# Reading a Binding Site on a Small Sulfur Carrier

One phenylalanine stands out on this target: it sits on an exposed strand, its flat greasy ring open to a partner. Around it lie another phenylalanine, small alanines, a flexible glycine-ended tail and a helix edge carrying both charges. The target is the molybdopterin synthase sulfur carrier subunit, which supplies sulfur for making the molybdenum cofactor. The binder is a nanobody, a single antibody domain that makes contact mainly through three loops, CDR1 to CDR3.

All structures and binding effects here are computed, not measured.

Target sequence: MIKVLFFAQTRELVGVDSVDVEANFDTVESLRAHLAEQEGKWSLALEAGKLLAAVNQSIVPLETTLQDGDEVAFFPPVTGG

Starting nanobody sequence: QVQLQESGGGLVQAGGSLRLSCAASGRTDSTEFMGWFRQAPGKEREFVAAVILENDRTYNADSVKGRFTISRDNAKNTVSLQMNSLKPEDTAVYYCAAYARDYRTGEYHDYWGQGTQVTVSS

The predicted pose of the binder on its target:
Amino acid sequence: MIKVLFFAQTRELVGVDSVDVEANFDTVESLRAHLAEQEGKWSLALEAGKLLAAVNQSIVPLETTLQDGDEVAFFPPVTGG
Amino acid sequence: QVQLQESGGGLVQAGGSLRLSCAASGRTDSTEFMGWFRQAPGKEREFVAAVILENDRTYNADSVKGRFTISRDNAKNTVSLQMNSLKPEDTAVYYCAAYARDYRTGEYHDYWGQGTQVTVSS
Repeated sequence: MIKVLFFAQTRELVGVDSVDVEANFDTVESLRAHLAEQEGKWSLALEAGKLLAAVNQSIVPLETTLQDGDEVAFFPPVTGG
Repeated sequence: QVQLQESGGGLVQAGGSLRLSCAASGRTDSTEFMGWFRQAPGKEREFVAAVILENDRTYNADSVKGRFTISRDNAKNTVSLQMNSLKPEDTAVYYCAAYARDYRTGEYHDYWGQGTQVTVSS
């Protein structure tokens, strides 16, 4: 299982603090894309581009590989303005 | 509104250390996280480190993991960045940032300090 955490505006848009998913995703990007397909504001909350993602508390590029037991966090974009 | 003031920048030899500080003032009770970004000449601003104020959980850019440590003084609304084993590639203007809900609109906004120069000579 992979635990996915959401913070701030991202948490408010998706309506939950966290989800658990099976470790069936090769990369953070594949996980992001899967979650973003859900109805409601998921696609808005997880829109690619300036979204920050962390794996095990390290901010990483979206192409970073995932392993079973990883913790992923998504943050809203912070852009300076 | 959140106001941020950085301090602690300067010139240092490669392998050296610096400690940056950022004092937050104004309406800080709705701040979700605070952190540091940096921008080298000709490059885009990049994430360095952040701390989640609710639980003090920290996040680092992979490029500074093991060398930089973000910390928070809960009583003083201050975050600090301890930078060890500095490299010429770390040369940049370092900006303190806060991500907080604007109490008037309910929307989240990012707030930024004015930046402090860090220069690492070889």

Numbers simply count along each chain. The standout ring is target F75, with F7 nearby; the tail runs from P76 to G81, and the helix edge includes R11 and E12. In the starting model, binder R57 pairs with target E71, E32 with R11, and R101 with E12. Each variant below changes the best design so far.

## The strand face under CDR2

Problem: Binder Y59, in CDR2, lies against target A54, Q57, A73 and F75. What happens with Y59I, which keeps a nonpolar side chain but removes the ring?

Solution: The variant is predicted to bind far worse, so Y59 stays. The model gives no pose reliable enough to show what I59 touches. A likely reason is that a branched aliphatic chain cannot replace the broad ring.

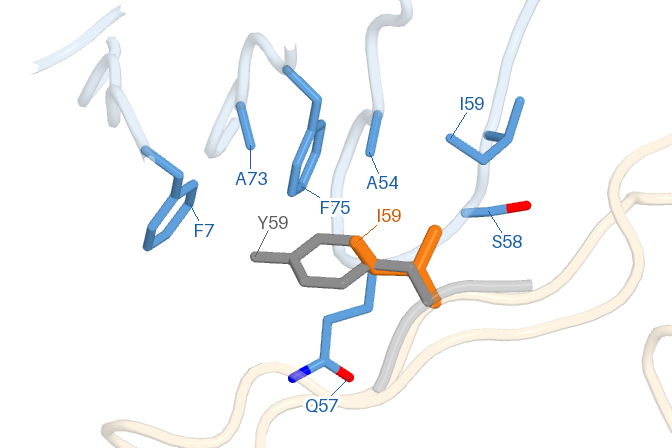
Y59I near target A54, Q57, A73 and F75, with the old side chain gray, the new one orange and target residues blue. The close-ups each come from a single predicted structure, whose polar contacts are dashed; the description keeps to bonds found in a majority of the models.

Problem: Y59W keeps an aromatic residue on that same patch of A54, Q57, A73 and F75, but a larger one. Does the extra surface help?

Solution: It is predicted to bind far worse, and Y59 remains. Again the pose is too uncertain to read contacts from. Aromaticity alone seems not to be enough; tryptophan's bulk may be a poor fit here.

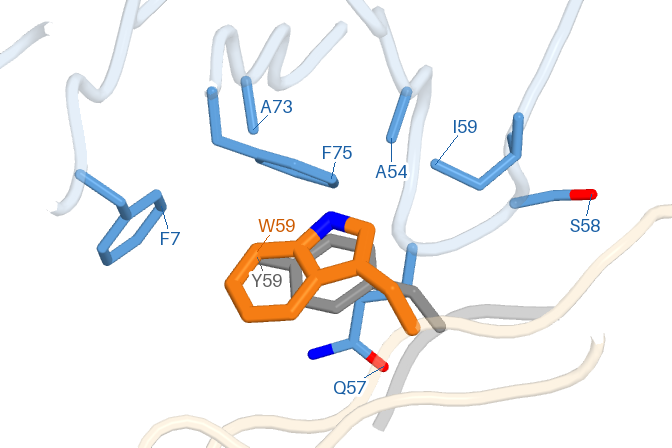
Y59W near target A54, Q57, A73 and F75.

Problem: Target Q57 is polar, while A54, A73 and F75 are not. Could Y59Q suit this mixed surface?

Solution: This edit, too, is predicted to bind far worse and is not kept. No dependable placement emerges for Q59. Glutamine probably gives up too much nonpolar surface against F75 and the alanines.

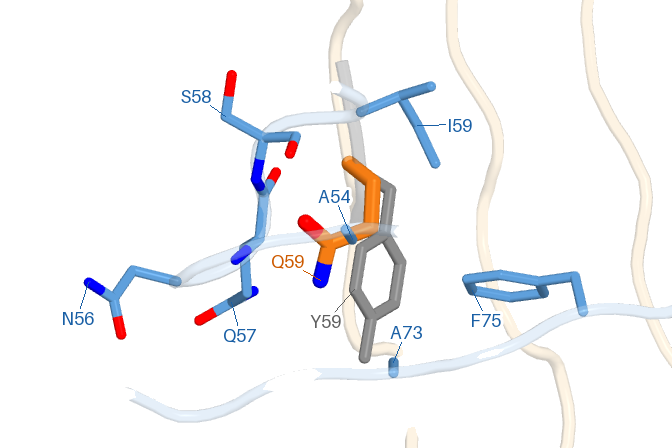
Y59Q laid onto the earlier design's pose, near target A54, Q57, A73 and F75.

Problem: Y59L offers a flexible greasy chain where the tyrosine ring covers A54, Q57, A73 and F75. Is that a fair exchange?

Solution: The model says no: Y59L is predicted to bind far worse, and the tyrosine stays. The new contacts cannot be read with confidence. As with isoleucine, the missing ring is the plausible cause.

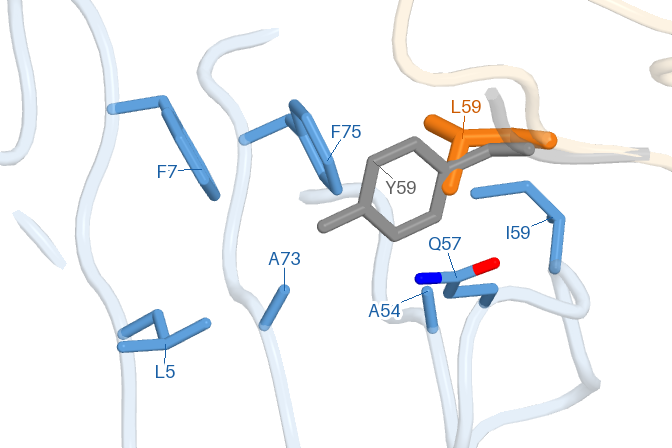
Y59L near target A54, Q57, A73 and F75.

Problem: Also in CDR2, binder I52 packs against target F75. What does I52N do, putting a polar side chain beside that ring?

Solution: The variant is predicted to bind better, and N52 is carried forward. Yet N52 only grazes F7, so its own contacts do not explain the gain. Elsewhere, the side chains of E32 and D110 now hydrogen-bond to the backbone of A8 and T79, and F33 shifts from V78 to F7, while Y99 loses its hydrogen bond to Q9.

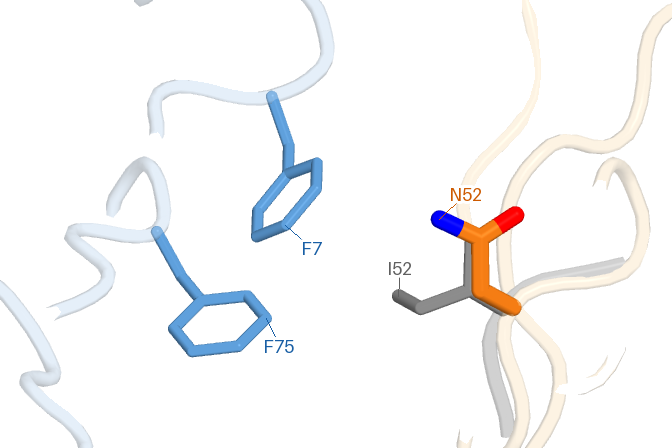
I52N near target F7 and F75.

## The tail between CDR1 and CDR3

Problem: Four edits arrive together: F33Y in CDR1, L53W in CDR2, and A98G and Y99K in CDR3. Beforehand, F33 packs on target F7 and F75, and Y99 on A8 and P76; L53 and A98 have no steady target contact. What does the set do?

Solution: It is predicted to bind better, and all four edits are kept. Y33 still covers F7 and F75, adds V78, and its side chain hydrogen-bonds to the backbone of P76 and V78. K99 packs on Q9, P76 and V78 and hydrogen-bonds to Q9 and the backbone of P77. W53 still lacks steady contact, and G98 just brushes V78. The new polar contacts with the tail may help, but the edits cannot be credited separately.

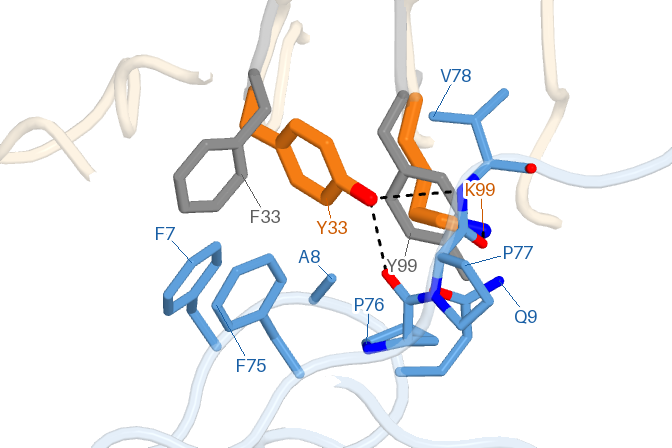
F33Y and Y99K near target F7, Q9, F75, P76, P77 and V78.

Problem: K99 now combines packing on Q9, P76 and V78 with hydrogen bonds to Q9 and the backbone of P77. Is the greasy part enough, as K99I would test?

Solution: K99I is predicted to bind far worse, and K99 stays. I99 packs only on V78. Isoleucine's side chain cannot hydrogen-bond, which probably matters beside this polar backbone.

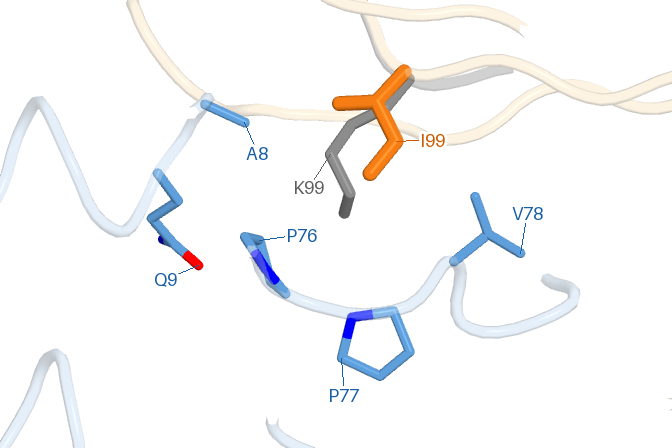
K99I near target Q9, P76, P77 and V78.

Problem: W53L, R57A, K99H and R101K are made together. W53 has no steady target contact; R57 packs on Q57, hydrogen-bonds to it and pairs with E71; K99 holds Q9 and the tail; R101 pairs with E12. How does the group fare?

Solution: It is predicted to bind far worse, and none of the edits is kept. A57 and L53 make no steady contact, and H99 packs only on P76, whereas K101 still pairs with E12 and packs on it. Losing the positive charge opposite E71 is a plausible contributor, though the group hides each edit's share.

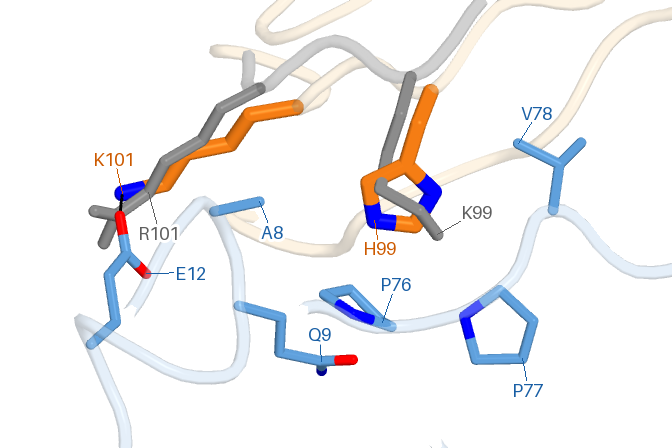
K99H and R101K near target Q9, E12, P76, P77 and V78.

## Between the two phenylalanines

Problem: N52 packs lightly on target F7, with F75 close by. What does N52M do, with its longer, nonpolar side chain?

Solution: The variant is predicted to bind better, and M52 joins the best design so far. It packs on both F7 and F75, while R57 gains packing on L5 and Y59 on I59. Methionine's length and greasy character likely suit the space between the rings; the original isoleucine touched only F75.

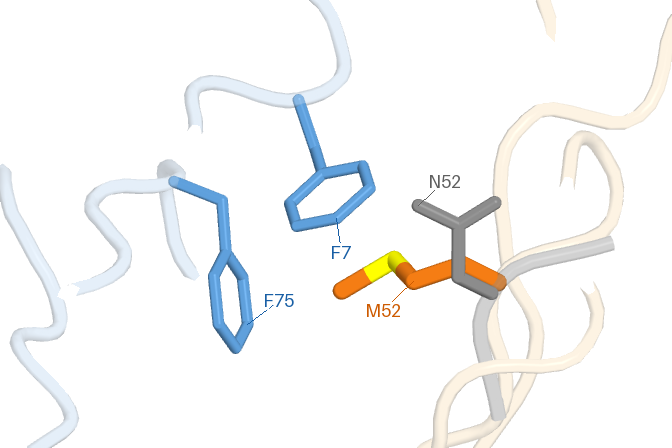
N52M near target F7 and F75.

## The tail and the charged helix edge

Problem: With M52 in place, K99 packs on Q9, P76 and V78 and hydrogen-bonds to the backbone of P77. Does K99I behave differently in this new setting?

Solution: It is again predicted to bind far worse, so K99 is retained. I99 keeps P76 and V78 but loses Q9 and the hydrogen bond to P77. The missing polar contact remains the likeliest explanation.

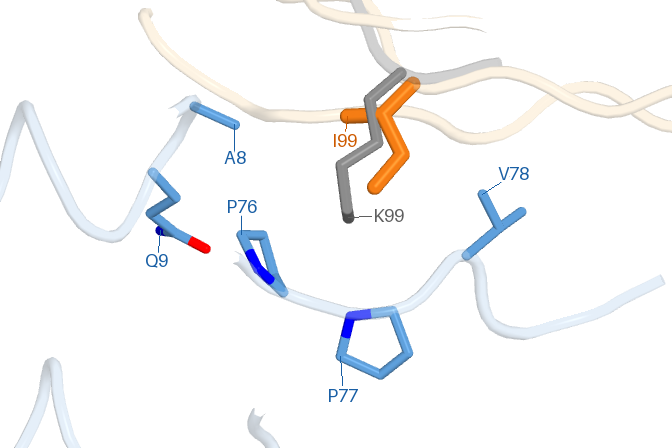
K99I, in the design carrying M52, near target Q9, P76, P77 and V78.

Problem: Consider E32K, Y33L, R101K and Y108L together. E32 packs on A8 and pairs with R11, though it sits near the like-charged E12. Y33 holds F75 and the tail backbone, R101 pairs with E12, and Y108 packs on A8, Q9 and E12 and hydrogen-bonds to the backbone of A8. What follows?

Solution: The group is predicted to bind far worse and is dropped. Its contacts cannot be read reliably. E32K sets a positive charge facing R11, a probable penalty, but the four effects cannot be separated.

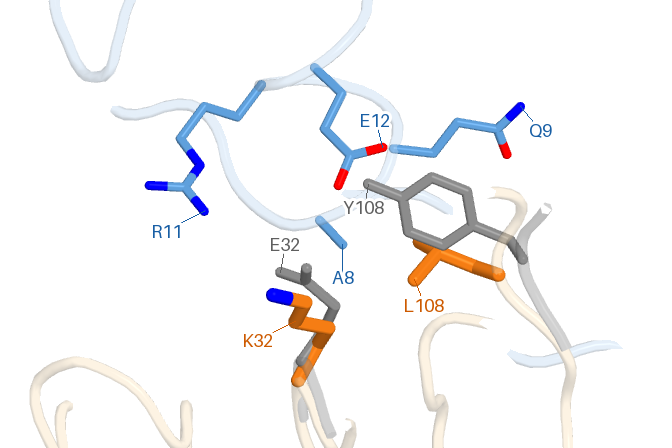
E32K and Y108L near target A8, Q9, R11 and E12.

Problem: G98, in CDR3, hardly meets target V78. Does G98P matter at a position with so little contact?

Solution: It is predicted to bind far worse, and G98 stays. No trustworthy pose is available, and the slight old contact does not explain the size of the loss. Proline's rigid ring may restrict the loop.

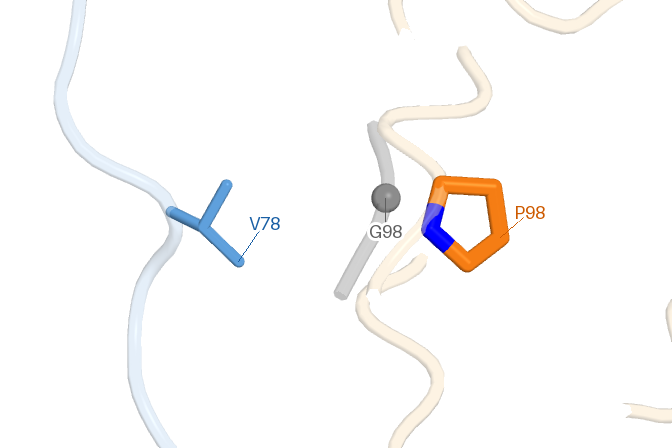
G98P near target V78.

Problem: Y33 packs on F75 and V78, and its side chain hydrogen-bonds to the backbone of P76 and V78. Can Y33K, long and charged, take over?

Solution: Y33K is predicted to bind far worse, so the tyrosine is kept. K33 has no dependable placement. A charged chain in place of an aromatic ring is probably a poor match for F75 and V78.

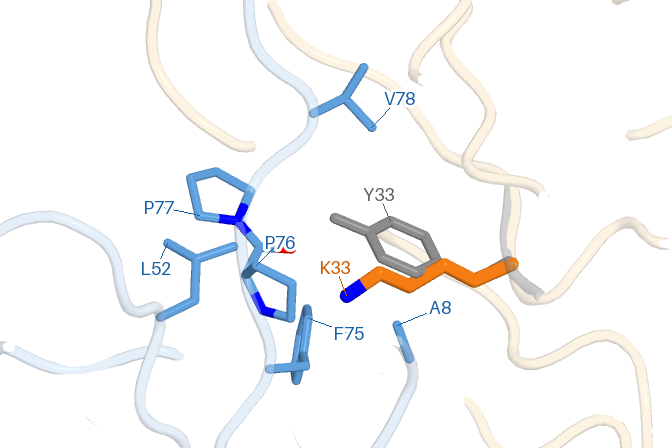
Y33K laid onto the earlier design's pose, near target F75, P76, P77 and V78.

Problem: What if G98, still only skimming V78, gains a negative charge through G98D?

Solution: The variant is predicted to bind about equally well, so G98 is left in place. D98 also only skims V78. K99 loses packing on Q9 and Y108 on E12, without a clear predicted cost. A side chain seems tolerable here.

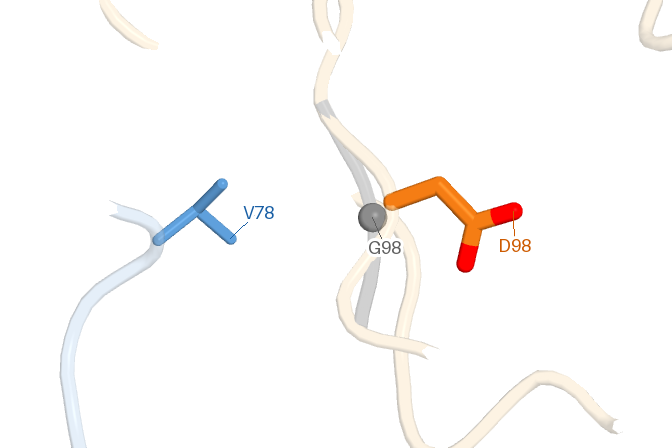
G98D near target V78.

Problem: N55D, R57S, Y59K and G98A come as a set. N55 packs on F7; R57 packs on L5 and pairs with E71; Y59 now covers F7, A54, Q57, I59, A73 and F75; G98 barely meets V78. What is the result?

Solution: The set is predicted to bind far worse and is not adopted. No new contact can be assigned safely. Losing both the tyrosine ring and the charge opposite E71 may contribute, but the blame cannot be divided.

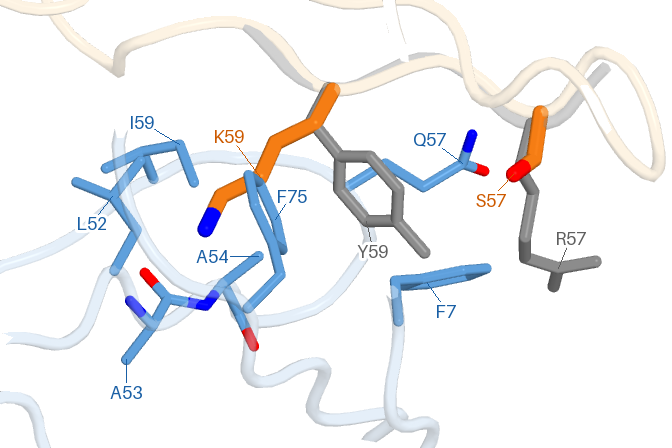
R57S and Y59K laid onto the earlier design's pose, near target A54, Q57, I59 and F75.

Problem: Y59N isolates one edit on that broad patch of F7, A54, Q57, I59, A73 and F75. Will a small polar side chain do?

Solution: It is predicted to bind far worse, and Y59 stays. N59 cannot be placed with confidence. Asparagine is likely too small and too polar to cover this surface.

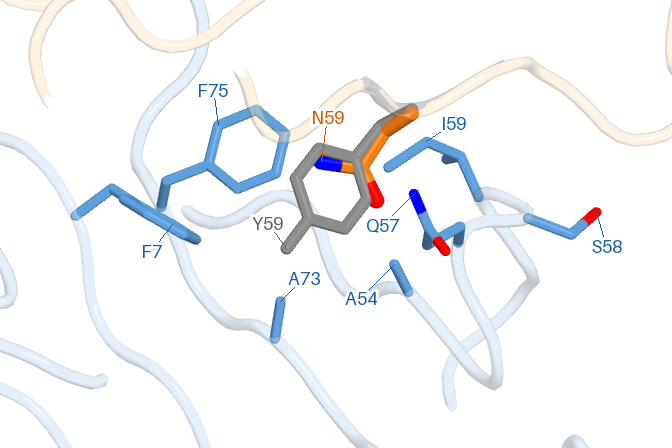
Y59N laid onto the earlier design's pose, near target F7, A54, Q57, I59, A73 and F75.

Problem: E54Q, R101Y, Y108L and Y111L are combined. E54 pairs with R11, despite nearby D17; R101 pairs with E12; Y108 packs on A8, Q9 and E12; Y111 just reaches V78. What becomes of the interface?

Solution: The variant is predicted to bind far worse, and all four original residues stay. The pose is too uncertain to interpret. Two charges that pair with the helix edge disappear, a likely but unisolated contributor.

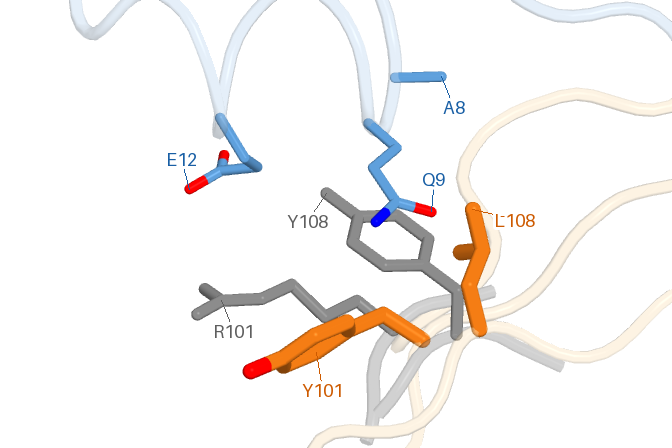
R101Y and Y108L near target A8, Q9 and E12.

## The assembled interface

The overall best is the design with M52, carrying F33Y, I52M, L53W, A98G and Y99K relative to the start. It is predicted to bind far better than the starting nanobody, with a confident modelled interface.

Final nanobody sequence: QVQLQESGGGLVQAGGSLRLSCAASGRTDSTEYMGWFRQAPGKEREFVAAVMWENDRTYNADSVKGRFTISRDNAKNTVSLQMNSLKPEDTAVYYCAGKARDYRTGEYHDYWGQGTQVTVSS

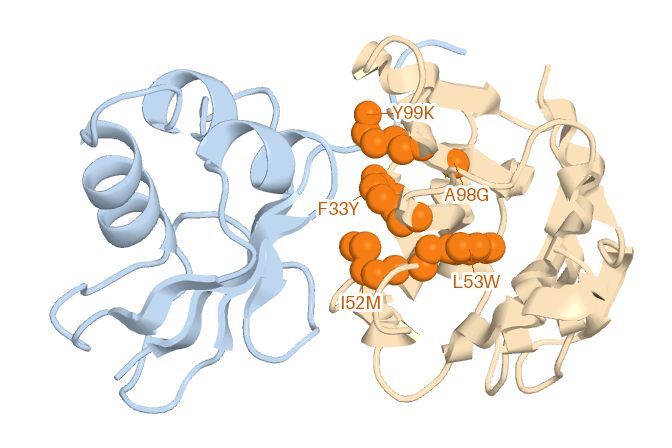
The whole final complex, with the target pale blue, the binder pale orange, and side chains that differ from the start shown as orange spheres.

## What this target wants from a binder

The predictions favor a tyrosine at binder position 59, over the strand face around A54, A73 and F75. Aliphatic, polar and larger aromatic replacements all fare far worse there. At position 52, they favor a long nonpolar side chain that reaches both F7 and F75; methionine improves on asparagine, which itself improved on isoleucine.

Against the tail, they favor side chains that both pack and hydrogen-bond. Lysine suits position 99, where isoleucine fails twice. Tyrosine suits position 33, where lysine fails, although the gain on introducing Y33 and K99 came from a group of edits. Position 98 accepts glycine or aspartate about equally, but proline is best avoided.

Around the charges, the modelled contacts suggest negative side chains at 32 and 54 facing R11, and positive ones at 57 and 101 facing E71 and E12. Y108 adds packing along the helix edge. Removing or reversing these features was tested only within groups, so their individual importance remains uncertain.